# Tuning a nanobody against an AsnC/Lrp ligand-binding domain

The target comes from an AsnC/Lrp transcription regulator ligand-binding domain-containing protein of an unclassified Nitrososphaerota archaeon. The site spans a glutamate-rich helix, the loop after it and the following strand.

Target sequence: MPTAFVLIKCEEGEEPRIMRKLAGTDWVREVKPTVGHYDLLTKVASPSVEQLNEVIEEIHGHDKVRSTQVLLKMNEITEAA

Starting nanobody (VHH): EVQLLESGGGLVQAGDSLRLSCAASGRTSSIRLSGWFRQAPGKEREFVAAISLLGRYTYYADSVKGRFTISRDNAKNTVYLQMNSLKPEDTAIYYCAASLIYNRDGIPDPDGYNYWGQGTQVTVSS

Backbone model:
Amino acid sequence: MPTAFVLIKCEEGEEPRIMRKLAGTDWVREVKPTVGHYDLLTKVASPSVEQLNEVIEEIHGHDKVRSTQVLLKMNEITEAA
Amino acid sequence: EVQLLESGGGLVQAGDSLRLSCAASGRTSSIRLSGWFRQAPGKEREFVAAISLLGRYTYYADSVKGRFTISRDNAKNTVYLQMNSLKPEDTAIYYCAASLIYNRDGIPDPDGYNYWGQGTQVTVSS
């Protein structure tokens, strides 16, 4: 199943609203707050790469989302080997 | 790694149209935003237009709105810039660029783009 993690930078104070919108979005599996430069981390998993890209682009389109960075699915612990 | 190759530049008269193409190869599925910049002699590189991966979102510099159209054909991994009603001030080297991230505030900023083509010359004479 095609899977991506998306780091999201939000307008200040908008994180709870964006989290609620994302929780209702197809193929969004998780949405969590983060620390550091980004505000949210979301896991997206869909039946196809096409649907995966559609959801990622929907996330881009939220007017209070300032930026996104897509991390392709890898083995979480061993990718650097 | 992504490689970008522009084509379609040339010499035209004011009022003419020209279509630029930017063919992408390599790890193209990583691209989130594609754009066109231009640089005239003695000037800094300036934003022209950008398009999201699926084409849902397009962005234009004010100086080209209504005259230029950005589009893409994902089956060909190619981004196009249709330039209509060309003016002498559109004369520049046009560069294709690609970003691996989507940053709403950085769309017109050259520093927000990870990959660049070699450029194609567009010359508009009166």

Residues are numbered sequentially along each chain, not by an antibody scheme. All structures and binding effects here come from calculation rather than experiment.

Each candidate mutates the nanobody and is compared with the parent sequence, the best design so far. The parent changes only where stated.

## 1. L53->Q and L54->G

In CDR2, L53 rests on target N53, while L54 lies against target N53, E54 and E57, its backbone hydrogen-bonding to E57. What happens with glutamine and glycine here?

Prediction: The modelled interaction gets weaker, and no reliable pose emerges. Lost nonpolar contact with the helix is a plausible cause.

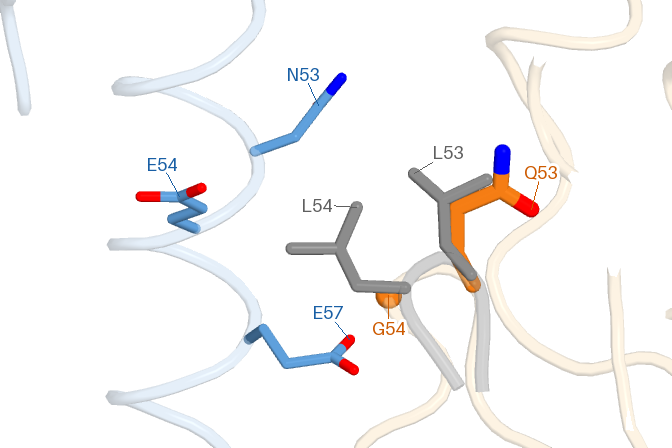
L53->Q and L54->G near target N53, E54 and E57, with old side chains gray, new ones orange and target residues blue. In every panel, a dashed line is a polar contact in that particular model; the discussion ignores those that don't recur across predictions.

## 2. R32->V and L54->K

R32 in CDR1 hydrogen-bonds to target N53 and touches target V70. L54 sits by the target's glutamates. How do valine and lysine fare?

Prediction: The candidate is a much poorer predicted binder, with uncertain placement. Nearby acids evidently do not guarantee that a lysine helps, though either mutation could be responsible.

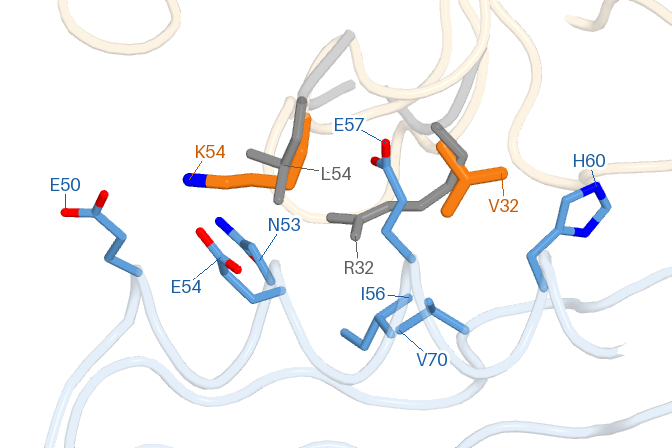
R32->V and L54->K near target N53, E54, E57 and V70.

## 3. L54->H

Can histidine alone take over L54's contacts with target N53, E54 and E57?

Prediction: This mutation is predicted to weaken binding greatly, leaving no dependable pose. Branched, nonpolar leucine probably fits the helix better than a flat, polar ring.

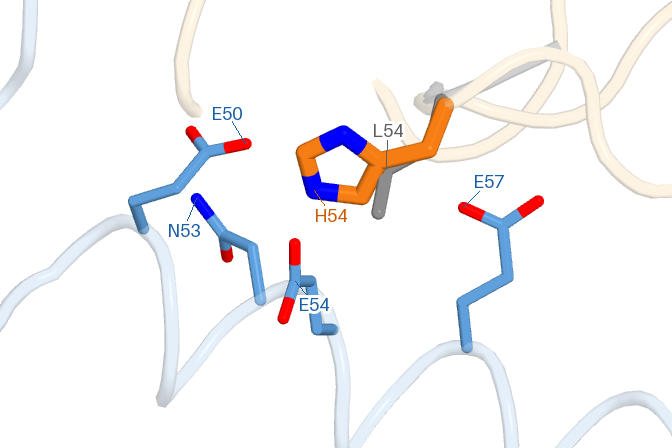
L54->H near target N53, E54 and E57.

## 4. Y57->N and R104->K

Y57 in CDR2 covers target E57 and G61. R104 in CDR3 hydrogen-bonds to the target backbone at H60, H62, V65 and R66. What do two smaller side chains do?

Prediction: Modelled binding is about unchanged, so the parent stays. Lysine keeps those bonds, but asparagine only grazes target E57, and nanobody R56 loses its backbone bond to that glutamate. Opposing effects may cancel.

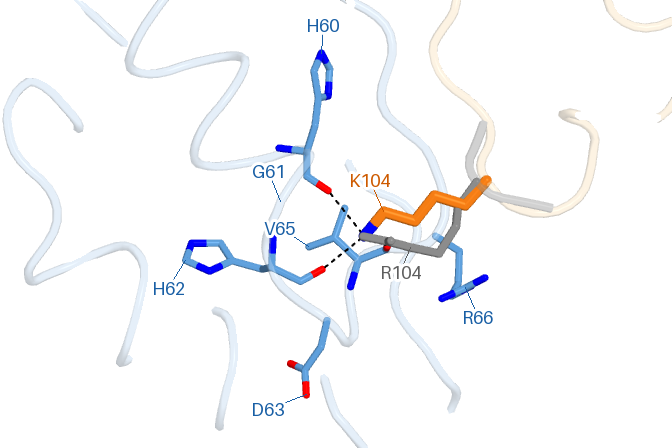
R104->K near target H60, H62, V65 and R66.

## 5. R56->G

R56 in CDR2 leans on target E57 and hydrogen-bonds to it through the backbone. Does the side chain matter?

Prediction: The candidate falls far behind in the prediction and cannot be placed with confidence. Glycine removes side-chain contact and may make the loop too flexible.

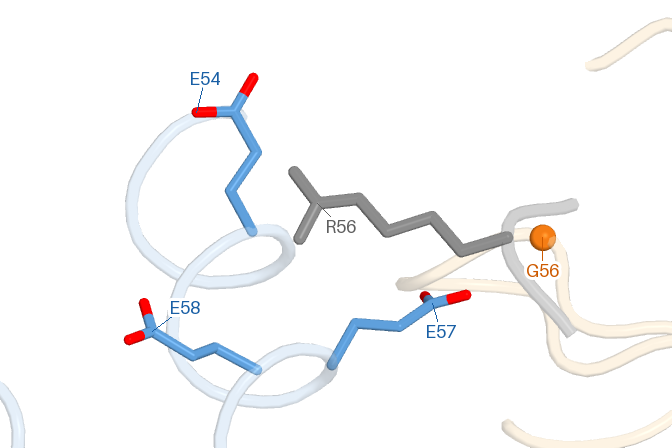
R56->G, overlaid on the parent's pose, near target E54, E57 and E58.

## 6. R32->Q and L54->F

R32 reaches target N53 and V70, and L54 lies along the target helix. Will a neutral amide and an aromatic ring suit these spots?

Prediction: This is expected to be a much weaker binder, with no trustworthy pose. The mutations cannot be separated, but the pattern suggests position 54 needs leucine's shape as well as hydrophobicity.

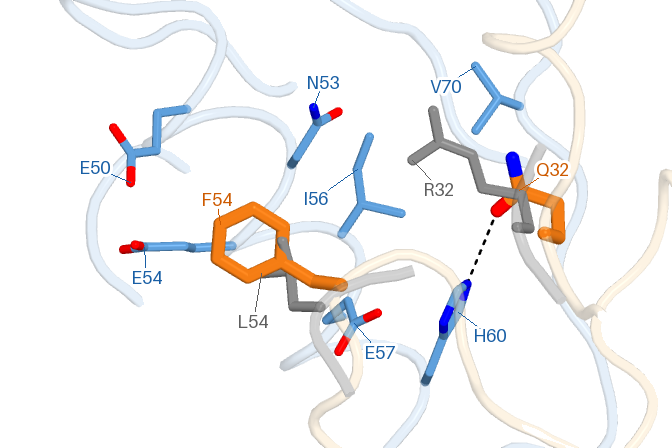
R32->Q and L54->F near target N53, E54, E57 and V70.

## 7. S52->D and R56->K

S52 in CDR2 hydrogen-bonds to target E57, which R56 also contacts. What follows from adding an acid and exchanging one base for another?

Prediction: The modelled interaction gets much weaker, and the pose is unresolved. Aspartate could repel the glutamate, although the lysine may contribute too.

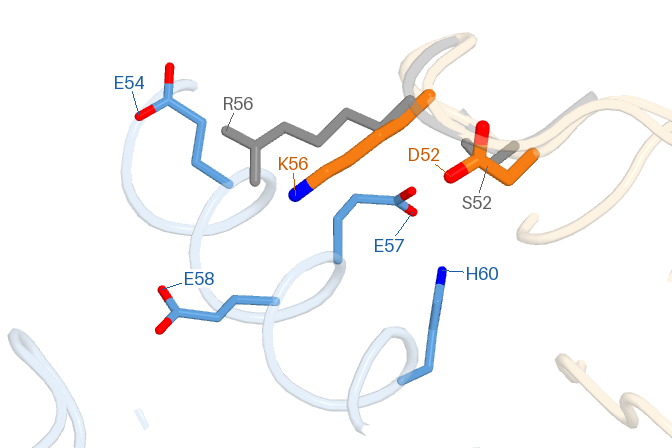
S52->D and R56->K near target E54, E57 and E58.

## 8. L53->F and R56->Y

L53 touches target N53, and R56 touches target E57. How does the helix receive two aromatic rings?

Prediction: The candidate comes out ahead in the prediction and becomes the parent sequence. F53 keeps the contact with target N53. Y56 retains the target E57 contacts while also resting on and hydrogen-bonding to target E54. Nanobody G55 gains a backbone bond to target E57. Fuller coverage of the helix probably helps, though neither mutation is isolated.

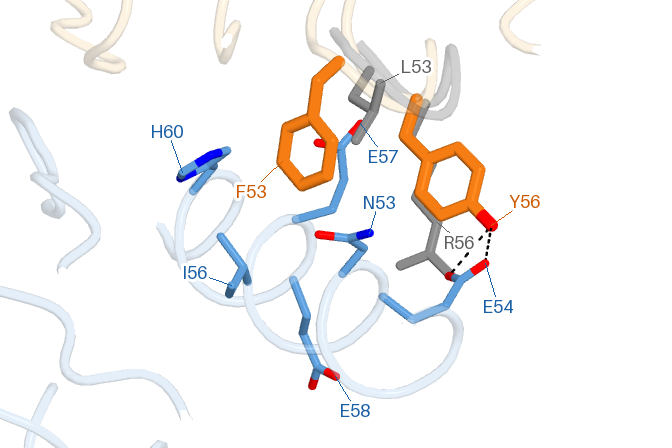
L53->F and R56->Y near target N53, E54 and E57.

## 9. R32->Y

In the current parent, R32 only brushes target N53, H60 and V70. What would tyrosine do there?

Prediction: It is predicted to strengthen binding and is carried forward. Y32 nestles against target I56, H60 and V70 and hydrogen-bonds to target K73, while nanobody Y57 gains contact with target H60. A ring tipped with a hydroxyl seems to suit this largely nonpolar patch with its polar edge.

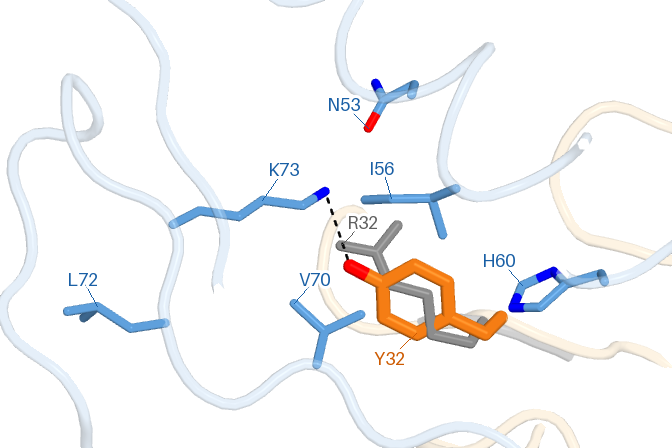
R32->Y near target I56, H60, V70 and K73.

## 10. Y56->D and Y102->S

Y56 engages target E54 and E57. Y102 in CDR3 lies on target H60 and pairs backbones with target T68. Can small polar residues fill these roles?

Prediction: The result is a far poorer predicted binder, lacking a credible pose. Two rings disappear and an acid is introduced beside glutamates; either change could hurt.

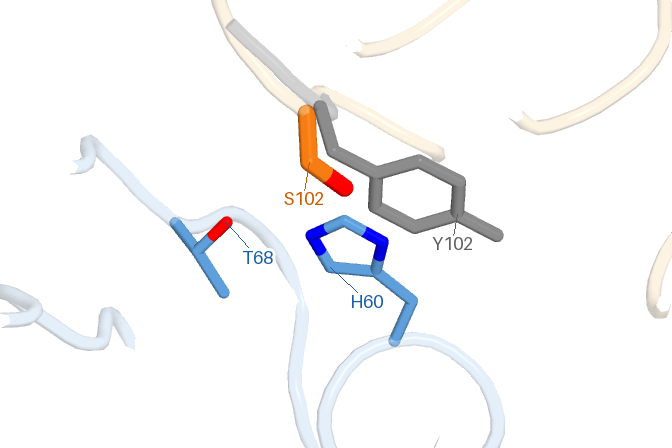
Y102->S, overlaid on the parent's pose, near target H60 and T68.

## 11. Y57->R and R104->L

Y57 covers target E57, H60 and G61, while R104 bonds to the target backbone where the helix ends. What if position 57 gains a positive charge and position 104 loses one?

Prediction: The modelled interaction gets far weaker, with no settled pose. Leucine's side chain cannot donate hydrogen bonds, a likely cost, but losing the Y57 ring may also matter.

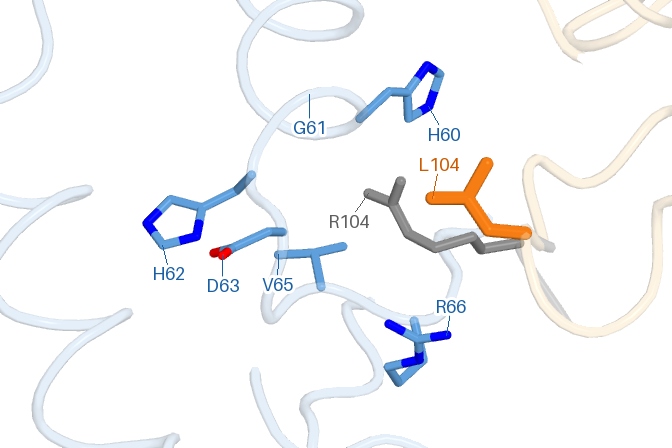
R104->L, overlaid on the parent's pose, near target H60, H62, V65 and R66.

## 12. Y102->F and N103->D

Y102 contacts target H60 and T68, and N103 rests on target S67. What comes of removing a hydroxyl and turning an amide into an acid?

Prediction: The candidate is a better predicted binder, and both mutations enter the parent sequence. The contacts stay the same, so they do not explain the gain. Aspartate might complement the charge of nearby target R66.

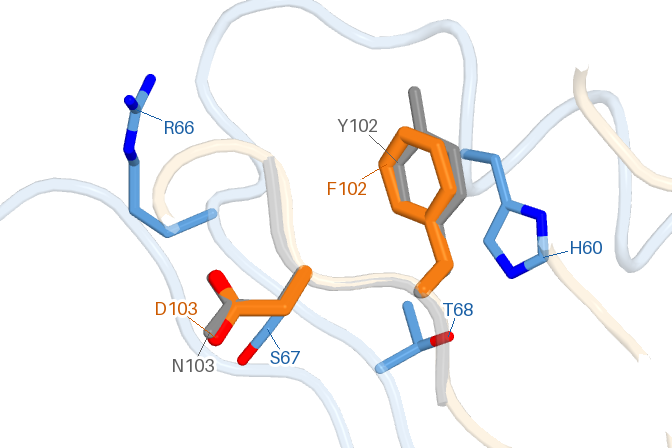
Y102->F and N103->D near target H60, R66, S67 and T68.

## 13. D103->G and D105->Y

D103 touches target S67, and D105 forms a salt bridge with target R66. How does CDR3 fare with both acids replaced?

Prediction: The pair is predicted to weaken binding sharply, and placement becomes unreliable. Tyrosine cannot make the salt bridge, and glycine may loosen the loop.

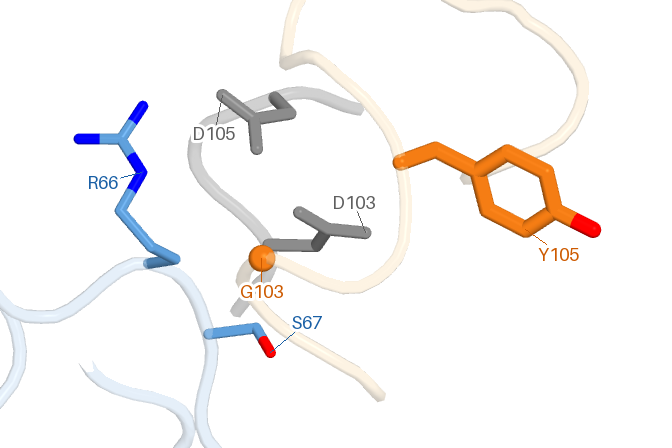
D103->G and D105->Y, overlaid on the parent's pose, near target R66 and S67.

## 14. F53->S

F53 now spreads across target N53, I56, E57 and H60. What does a small hydroxyl side chain offer instead?

Prediction: The candidate comes out behind in the prediction. Serine hydrogen-bonds to target E57 through both side chain and backbone, and nanobody S29 gains a backbone bond to target K73. These apparently do not repay the loss of the ring's broad contact.

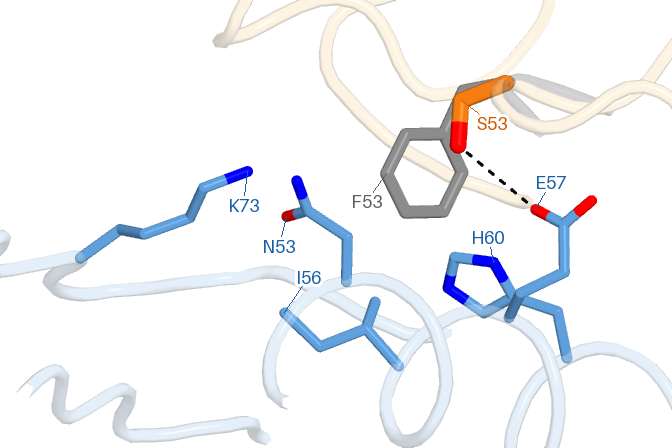
F53->S near target N53, I56, E57 and H60.

## 15. R104->K

R104 bonds to the target backbone at H60, H62, V65 and R66, close to that arginine's positive charge. What does lysine do on its own?

Prediction: The modelled interaction gets stronger, and K104 joins the parent sequence. The bonds and the like-charge proximity remain, and lysine adds contact with target V65. Its compact amino group may fit the helix end better. In hindsight, Y57->N may have masked this benefit in candidate 4.

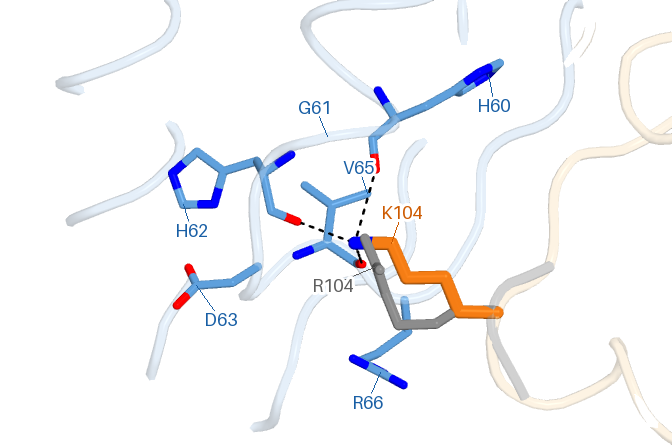
R104->K near target H60, H62, V65 and R66.

## 16. Y32->H

Y32 sits against target I56, H60 and V70 and bonds to target K73. How does a smaller ring compare?

Prediction: This is expected to be a weaker binder. Histidine hydrogen-bonds to target H60 and still touches target V70, but loses target I56 and K73. Nanobody Y57 also loses contact with target H60. Tyrosine's longer reach seems to matter.

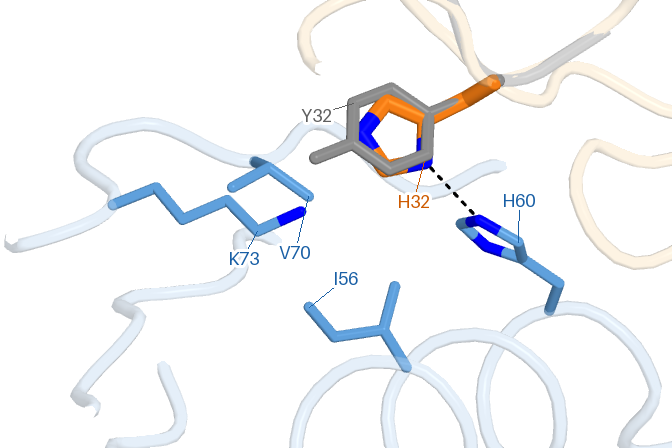
Y32->H near target I56, H60, V70 and K73.

## 17. Y56->L and Y57->S

Together these tyrosines cover target E54, E57, H60 and G61. What happens with leucine and serine in their place?

Prediction: The candidate lands far behind in the prediction. Leucine keeps the target E57 contacts but loses target E54, and serine scarcely reaches target E57. Reduced coverage of the helix is the likely cause.

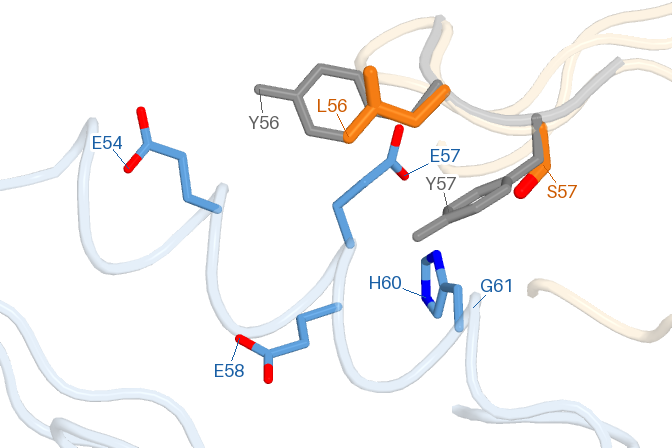
Y56->L and Y57->S near target E54, E57, H60 and G61.

## What this target wants

The best design is candidate 15, carrying R32->Y, L53->F, R56->Y, Y102->F, N103->D and R104->K. It is a far better predicted binder than the start, with a confidently modelled interface.

Final sequence: EVQLLESGGGLVQAGDSLRLSCAASGRTSSIYLSGWFRQAPGKEREFVAAISFLGYYTYYADSVKGRFTISRDNAKNTVYLQMNSLKPEDTAIYYCAASLIFDKDGIPDPDGYNYWGQGTQVTVSS

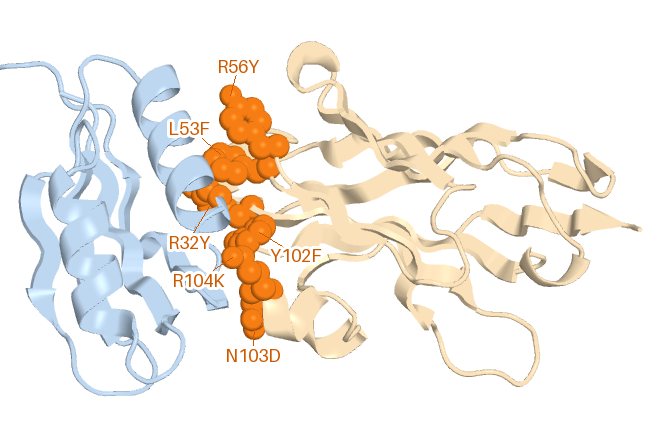
The whole final complex, with the target pale blue, the nanobody pale orange and side chains that differ from the start as orange spheres.

Along the target helix, the predictions favor broad aromatic contact from nanobody F53, Y56 and Y57, with leucine kept at 54. Nanobody S52 and the backbone of residues 54 to 56 hold target E57 with hydrogen bonds. At nanobody position 32, they favor tyrosine, long enough to span target I56, H60, V70 and K73.

In CDR3, they favor I101 left against target Q69, a ring at 102 on target H60, lysine at 104 to bond with the target backbone, and aspartates at 103 and 105, the latter pairing with target R66. Position 101 is never varied, and the evidence for 52, 57, 102, 103 and 105 comes only from paired mutations.

The predictions argue against replacing nanobody L54, shrinking its rings, putting glycine at 56, adding acids beside the target's glutamates, or removing CDR3's charged side chains.